Q: What is the target?

A: It is RutF, a bacterial NADH-FMN oxidoreductase of the flavin reductase family, paired here with a 79-residue minibinder. Every structure and binding effect discussed is a computational prediction, not a measurement.

Q: The target sequence is: MGRESGNGSAAFESLVSLLDYPMFVVTTAAEGHLSGCLVGFTSQTSINPPRFLVGLSRKNHTFTVAQQAEHLAVHVLPRREQQVAELFGGQTGDSTDKFAECAWSPGPEGMPILDGAAAWFVGRMLRRFDVGDHVGHLVEPVAGEAPEDLGELITFSDVRHIEPGHEA

The starting binder is: NEAEIQRELLELFRAFQKNGSLSDEQLERMAELLSQSDSASAQLMAWYIYKQDPNLPEGFKDFARRYLAKNPSYAKALQ

Predicted structure:
């Protein structure tokens, strides 16, 4: 943690370091650039209509591509696919090379879909919000696949060890 | 039908992902199938092969450029 500003900030940093939460891989494509990254700053924000919010770091190449994109894909990975989470979480810059290193399919709206995902959906971009060193991307789900059961999924505790390139 | 076209395209795309290239016969078949589809997923397949195969035959490169130019997003990327 690079920021110290008093007891409130230190307590918050301690609290968030103790949490465990689902991790996602987000992929997108725009103007011939394919990109994806491991993210943790996410939440459903509305039930009806369904809305999902994805925070992308301003430093992440996927954020740069997402600025030109009309959609993105959100994936949950089973724990057995930890190597894919590490691929998308451990590297900065152009992520086109990552797509040569994993199994994926072209999906709805021309979004890359990771074959190893336990579930995924494609969301249409609705709004973008400045929320600090990340930008929130509010999306509306338009297509997806989910099974009856997800099994054990990748969470933050599974990927905490990954060297920081771009924090989610 | 469109579903069958997409299934055969995906089979060829899988072969490309596995082998890093397609044979001349496979590329001819892929161009035939792409000519019958303008779906976003078909366009992504064509684009990825176009960009990733350093030894792609010029005939297929020419086809892919014309095919992708129909989508303004890819037309911009081709410039």
């Amino acid at each position: 943690m690079g920021r110290e500003s008093g007891n409130g900030s230190a307590a918050f940093e301690s609290l968030v370091s103790l949490l465990d939460y689902p991790m996602f891989v987000v992929t997108t494509a725009a103007e011939g650039h394919l990109s994806g990254c491991l993210v943790g700053f996410t939440s459903q924000t509305s039930i009806n209509p369904p809305r999902f919010l994805v925070g992308l770091s301003r430093k992440n190449h996927t954020f740069t591509v997402a600025q030109q994109a009309e959609h993105l894909a959100v994936h949950v990975l089973p724990r057995r696919e930890q190597q894919v989470a590490e691929l998308f979480g451990g590297q900065t810059g152009d992520s086109t090379d990552k797509f040569a290193e994993c199994a994926w399919s072209p999906g709805p709206e021309g979004m890359p879909i990771l074959d190893g995902a336990a579930a995924w959906f494609v969301g249409r971009m609705l709004r973008r919000f400045d929320v600090g060193d990340h930008v929130g991307h509010l999306v509306e789900p338009v297509a997806g696949e989910a099974p009856e059961d997800l099994g054990e999924l990748i969470t933050f505790s599974d990927v905490r060890h990954i060297e920081p390139g771009h924090e989610a | 039908n469109e579903a069958e076209i997409q299934r055969e395209l995906l089979e060829l795309f899988r072969a490309f992902q596995k082998n890093g290239s397609l044979s001349d016969e496979q590329l001819e078949r892929m161009a035939e199938l792409l000519s019958q589809s303008d779906s976003a997923s078909a366009q992504l397949m064509a684009w990825y092969i176009y960009k990733q195969d350093p030894n792609l035959p010029e005939g297929f490169k020419d086809f892919a450029r014309r095919y992708l130019a129909k989508n303004p997003s890819y037309a911009k990327a081709l410039q």

Where do they meet?

A: Mainly along the target's W104–P106 strand and the nearby E109 and G110, with L34, D115 and the E31–G32 loop also taking part. The binder uses helices 1, 3 and 5. Each mutant alters the binder and is compared with the baseline, the best design so far.

Q: Y48 in helix 3 rests against target W104. In the model, does Y48F tighten or loosen the complex?

A: It loosens the modelled complex. F48 keeps W104 and adds target F99, while binder S41 gains a hydrogen bond to the target's G107 backbone. These contacts don't explain the loss, though the missing hydroxyl may matter.

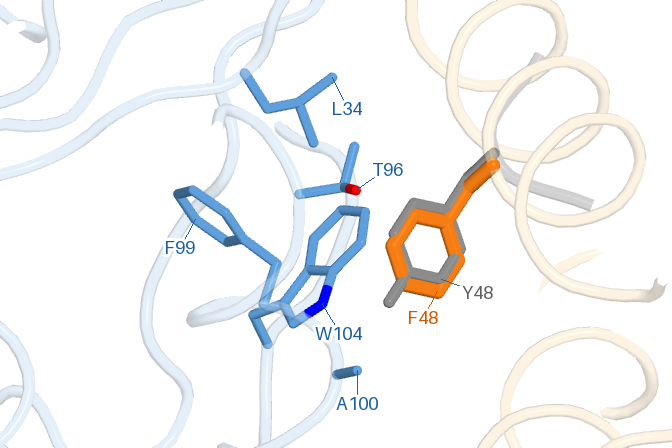
Y48F near target F99 and W104, with the old side chain gray, the new one orange and target residues blue. Each close-up shows one of several predicted models, with close polar atoms joined by dashes; the discussion ignores those that don't recur across predictions.

Q: L10 in helix 1 touches target P106. How does the L10M mutant bind compared with the baseline?

A: It is predicted to bind more tightly and becomes the baseline. M10 covers target S105 as well as P106, probably because its longer, flexible side chain can lie along the strand.

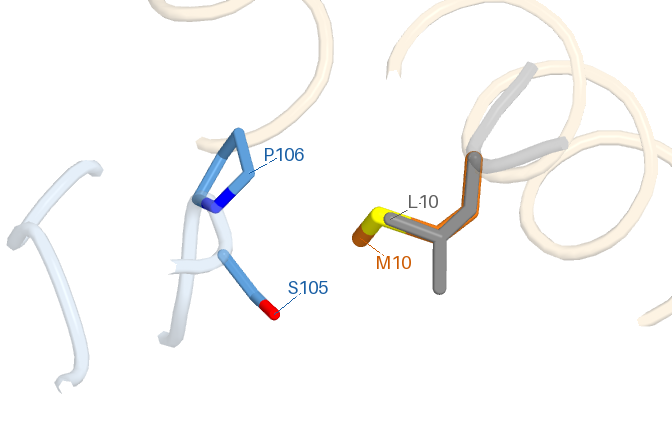
L10M beside target S105 and P106.

Q: Q52 in helix 3 has no steady target contact. How would binding shift with Q52K?

A: It would probably not shift appreciably, so Q52 stays. The lysine finds no lasting partner either.

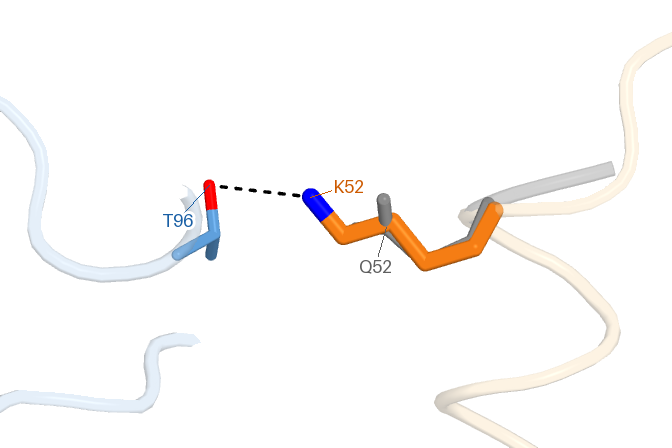
Q52K with target T96.

Q: M10 lies on target S105 and P106, while A64 in helix 4 is off the interface. Does M10L/A64V tighten or loosen the complex?

A: The predicted complex loosens. L10 only grazes P106, V64 makes no steady contact, and binder K76 stops packing against target E31. Undoing the methionine is a plausible cause, but the valine could contribute.

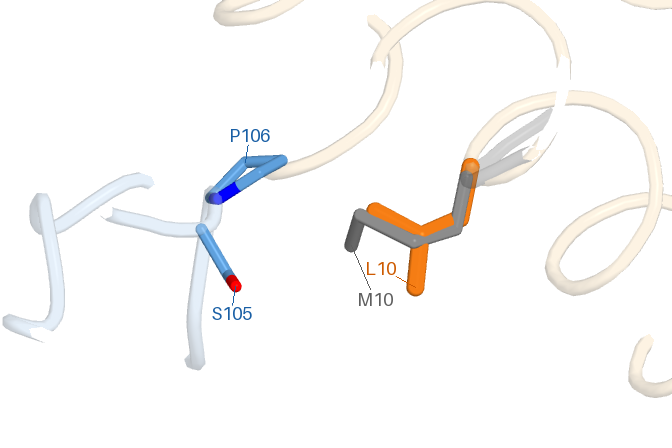
M10L beside target S105 and P106.

Q: A40 in helix 3 meets target E109, and A69 in helix 4 has no regular partner. How does A40S/A69D compare with the baseline?

A: Its computed binding is weaker. S40 still meets E109 and D69 stays off the interface, but binder S73 loses its hydrogen bond to the target's E31 backbone. Both replacements favor helices less than alanine does, and either could be responsible.

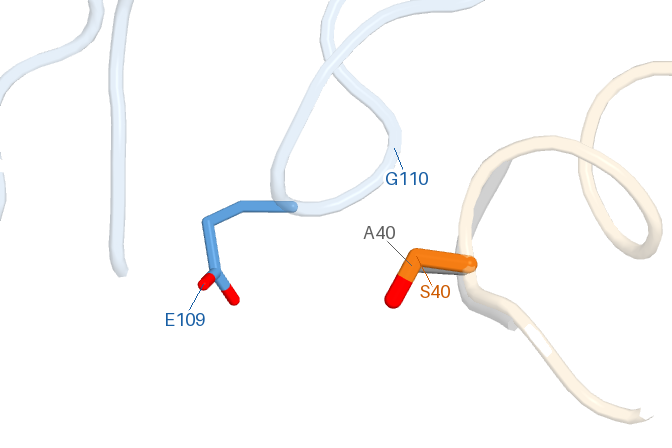
A40S near target E109 and G110.

Q: That S73 bond comes from helix 5. How would binding shift with S73L?

A: It would likely weaken. L73 touches target A30 and makes a backbone-to-backbone hydrogen bond with G32, but the E31 bond disappears, as do binder K76's packing and salt bridge with E31. Leucine has no hydroxyl, and its bulk may shift the helix against the loop.

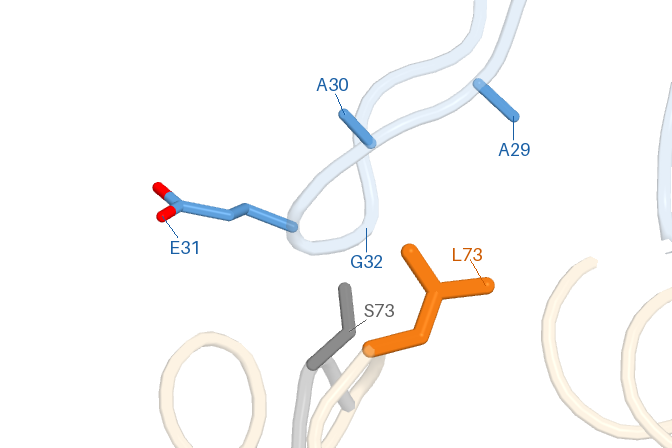
S73L beside target A30, E31 and G32.

Q: L44 in helix 3 nestles among target L34, W104, P106 and G110, and A77 in helix 5 brushes target E31 and G32. Does L44F/A77G tighten or loosen things?

A: The model has the complex loosening greatly, with no reliable binding arrangement. Phenylalanine may overfill the leucine's niche, or glycine may destabilize helix 5. The pair cannot separate these possibilities.

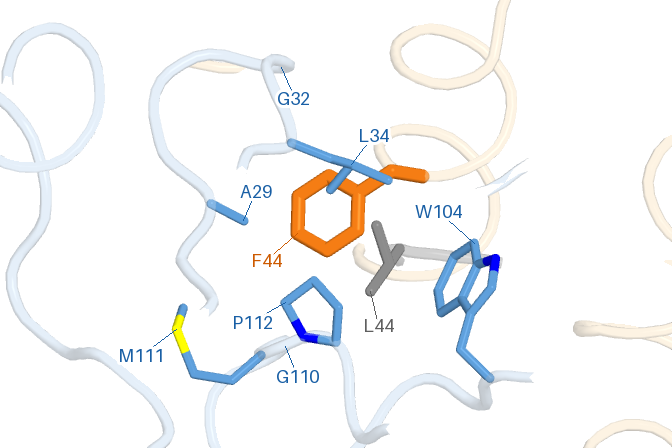
L44F among target L34, W104, G110, M111 and P112.

Q: W47 in helix 3 leans on target G32 and hydrogen-bonds to its backbone, while K76 in helix 5 packs and forms a salt bridge with target E31. Describe W47L/K76H against the baseline.

A: It is expected to bind more weakly. L47 touches G32 but has no ring NH to donate, and the shorter, mostly neutral H76 hardly reaches E31. Binder K51 picks up a bond to the G32 backbone, apparently too little compensation. Either mutation may be at fault.

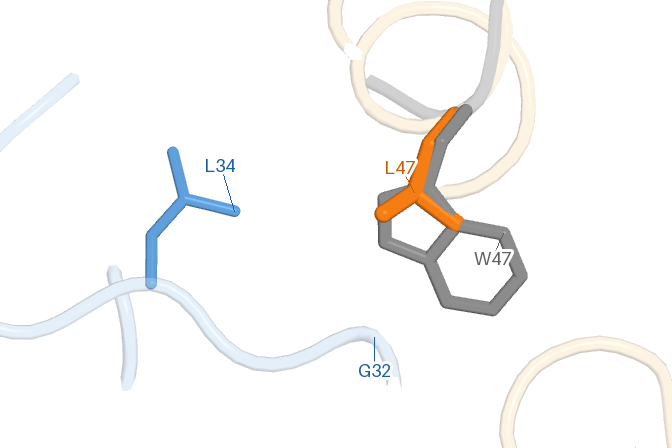
W47L near target G32 and L34.

Q: A77 only skims the target's E31–G32 loop. What would A77L do to binding?

A: It would likely weaken sharply. L77 presses on E31, and binder S73 and K76 both lose their hold on that residue. The larger side chain seems to wedge these polar partners apart.

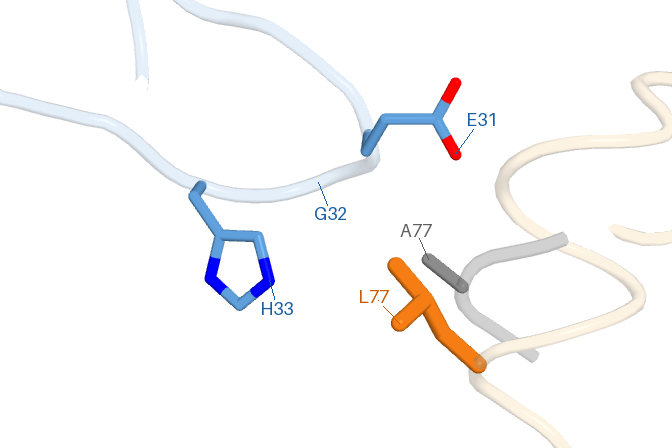
A77L beside target E31, G32 and H33.

Q: S41 in helix 3 sits against target P106. Does S41K tighten or loosen the complex?

A: It loosens the modelled complex considerably, although K41 touches both P106 and G107. The contacts give no clear cause, but a long, charged side chain may be hard to accommodate so close to the target backbone.

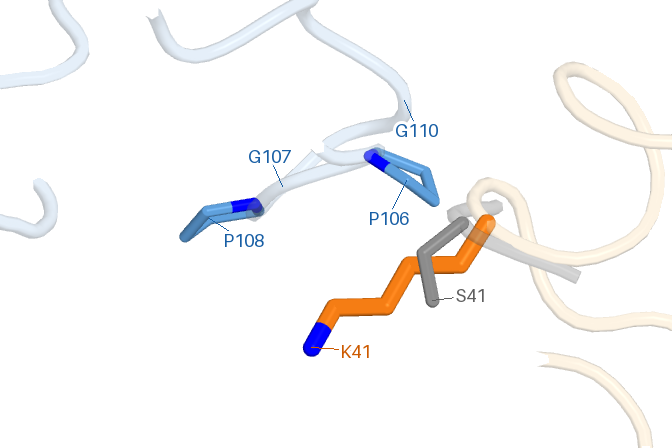
S41K near target P106, G107 and P108.

Q: Back to Y48, resting on target W104. How does Y48H compare with the baseline?

A: Its predicted binding is far weaker. H48 still touches W104, but binder R14 loses its hydrogen bond to that residue's backbone. With phenylalanine also falling short, the position seems to need both tyrosine's size and its hydroxyl.

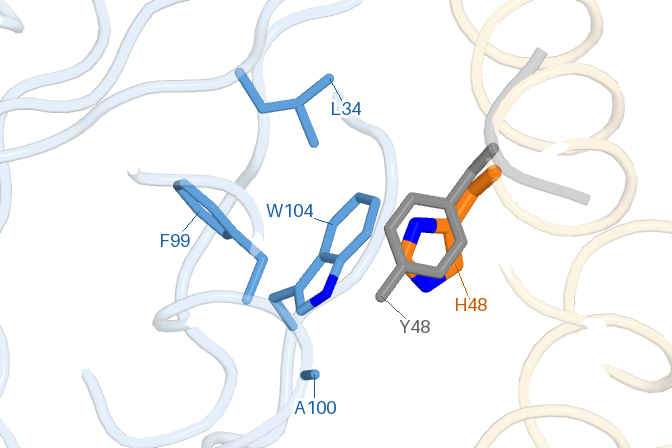
Y48H near target F99 and W104.

Q: S73 bonds to the target's E31 backbone, and A77 lightly touches the same loop. How would binding shift with S73D/A77S?

A: It would probably weaken a great deal. Both new residues hydrogen-bond to the E31 backbone and D73 touches target A30, while binder K76 loses its packing on E31. A negative charge near the glutamate may outweigh the bonding, though neither mutation is isolated.

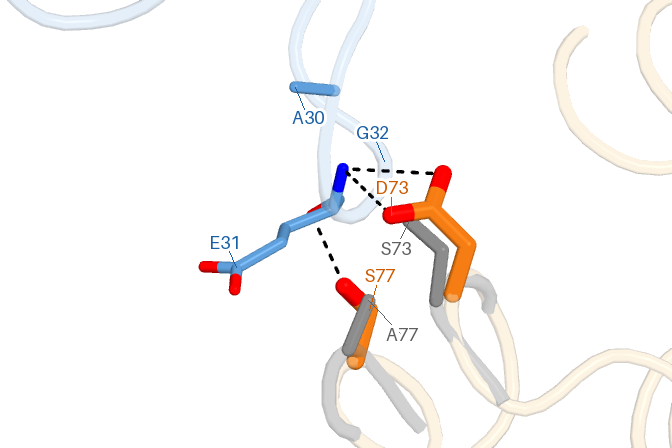
S73D/A77S beside target A30, E31 and G32.

Q: Q17 in helix 1 hydrogen-bonds to the target's W104 backbone, and M45 in helix 3 contacts target P106. Does Q17R/M45G tighten or loosen the complex?

A: It tightens the predicted complex, and this mutant becomes the baseline. R17 lies against W104 and bonds to the target's C102 backbone, while G45 scarcely touches P106. Binder F13, S41 and L44 gain contacts with target S105, G107 and M111, respectively, although R14 loses its W104 backbone bond and K76 its packing on E31. Arginine's reach may help, or removing methionine may let helix 3 settle closer, so the credit belongs to the pair.

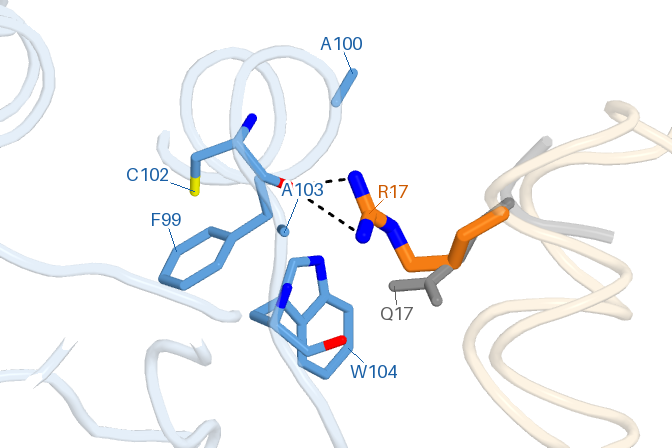
Q17R near target C102, A103 and W104.

Q: L44 now contacts target L34, W104, P106, G110, M111 and P112. Describe L44K against this baseline.

A: It is predicted to bind far more weakly, with no dependable placement on the target. Burying a charge in this largely nonpolar niche is probably too costly.

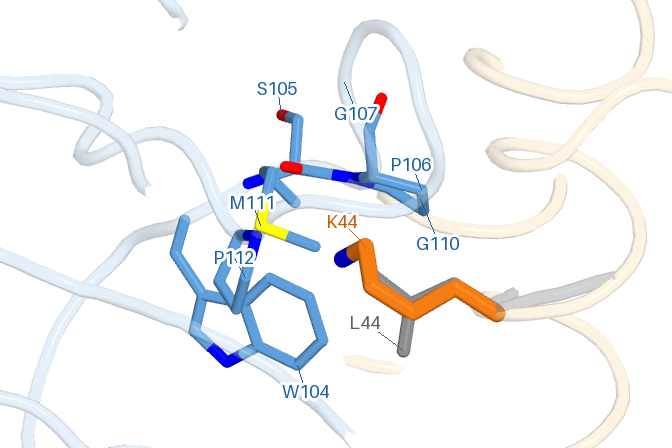
L44K laid onto the earlier design's pose, among target W104, P106, G110, M111 and P112.

Q: M10 still covers target S105 and P106. How would binding shift with M10A?

A: It would likely weaken drastically, and no convincing complex emerges. Alanine is presumably too short to cover the strand, which fits methionine's advantage over leucine.

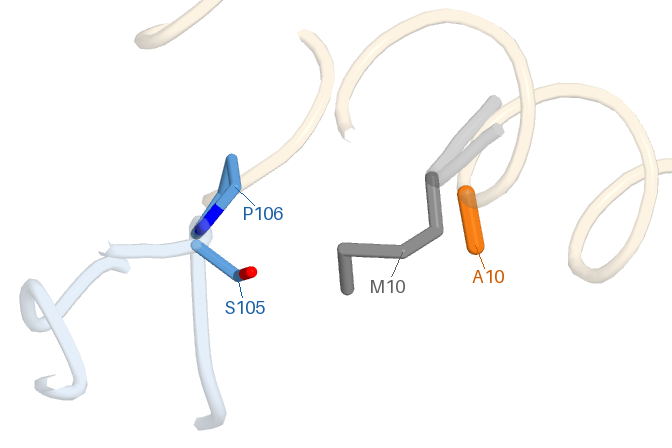
M10A laid onto the earlier design's pose, beside target S105 and P106.

Q: G45 is just within reach of target P106, and S73 bonds to the target's E31 backbone. Does G45E/S73P tighten or loosen the complex?

A: It loosens the computed complex severely, leaving the binder's position uncertain. Glutamate may put a charge against P106, and proline removes the hydroxyl and constrains the backbone. Either could suffice.

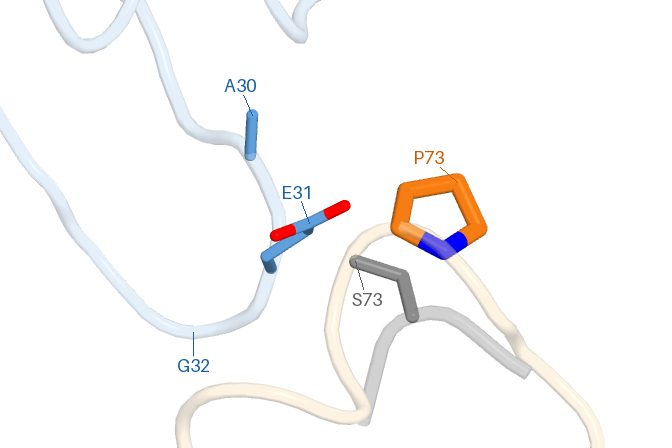
S73P laid onto the earlier design's pose, near target A30, E31 and G32.

Q: R14 in helix 1 hydrogen-bonds to target S105 and forms a salt bridge with D115, while A40 touches target E109. How does R14Q/A40D compare with the baseline?

A: It is predicted to bind about as well, so the baseline stands. Q14 gives up the salt bridge but bonds to S105 and the W104 backbone, and D40 touches E109 despite their like charges. Binder K76 regains its packing on target E31, and F13 loses contact with S105. Gains and losses may cancel.

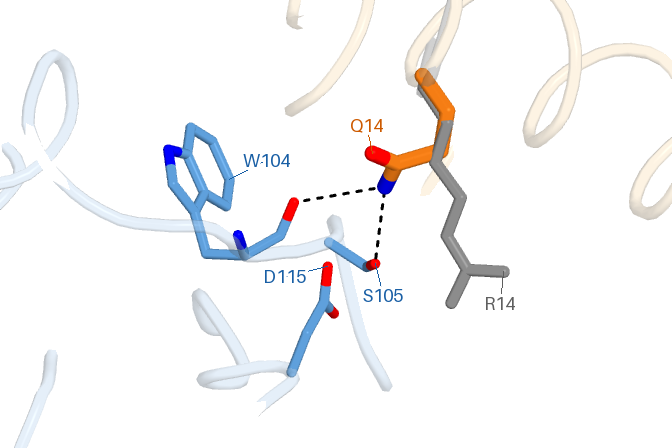
R14Q near target W104, S105 and D115.

Q: Which design comes out best overall?

A: The one carrying L10M/Q17R/M45G, which has a confidently modelled interface and is predicted to bind far better than the start.

Its sequence is: NEAEIQRELMELFRAFRKNGSLSDEQLERMAELLSQSDSASAQLGAWYIYKQDPNLPEGFKDFARRYLAKNPSYAKALQ

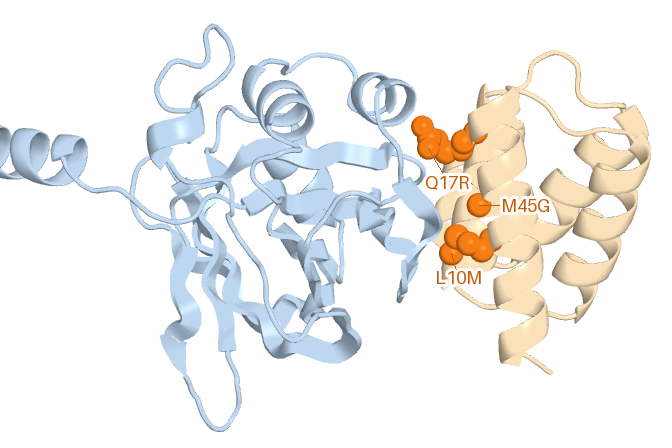
The final complex, with the target pale blue, the binder pale orange and side chains that differ from the start as orange spheres.

Q: What does this target want from a binder?

A: The predictions favor close, mostly nonpolar packing around the target's W104–P106 strand. Binder M10 supplies reach, F13 an aromatic surface, and L44 a hydrophobic fit in the adjoining niche. Position 48 prefers tyrosine, which in the final model also bonds to the target's F99 backbone. R17 and G45 are favored together, while position 14 appears to accept another polar hydrogen-bond donor.

At the target's E31–G32 loop, the models favor keeping binder W47 and S73 for backbone hydrogen bonds, Y74 for packing and K76 for the salt bridge. They argue against lysine at binder position 41 or 44, a short side chain at 10, and leucine's bulk at 73 or 77, where new contacts come at the expense of the existing grip on target E31.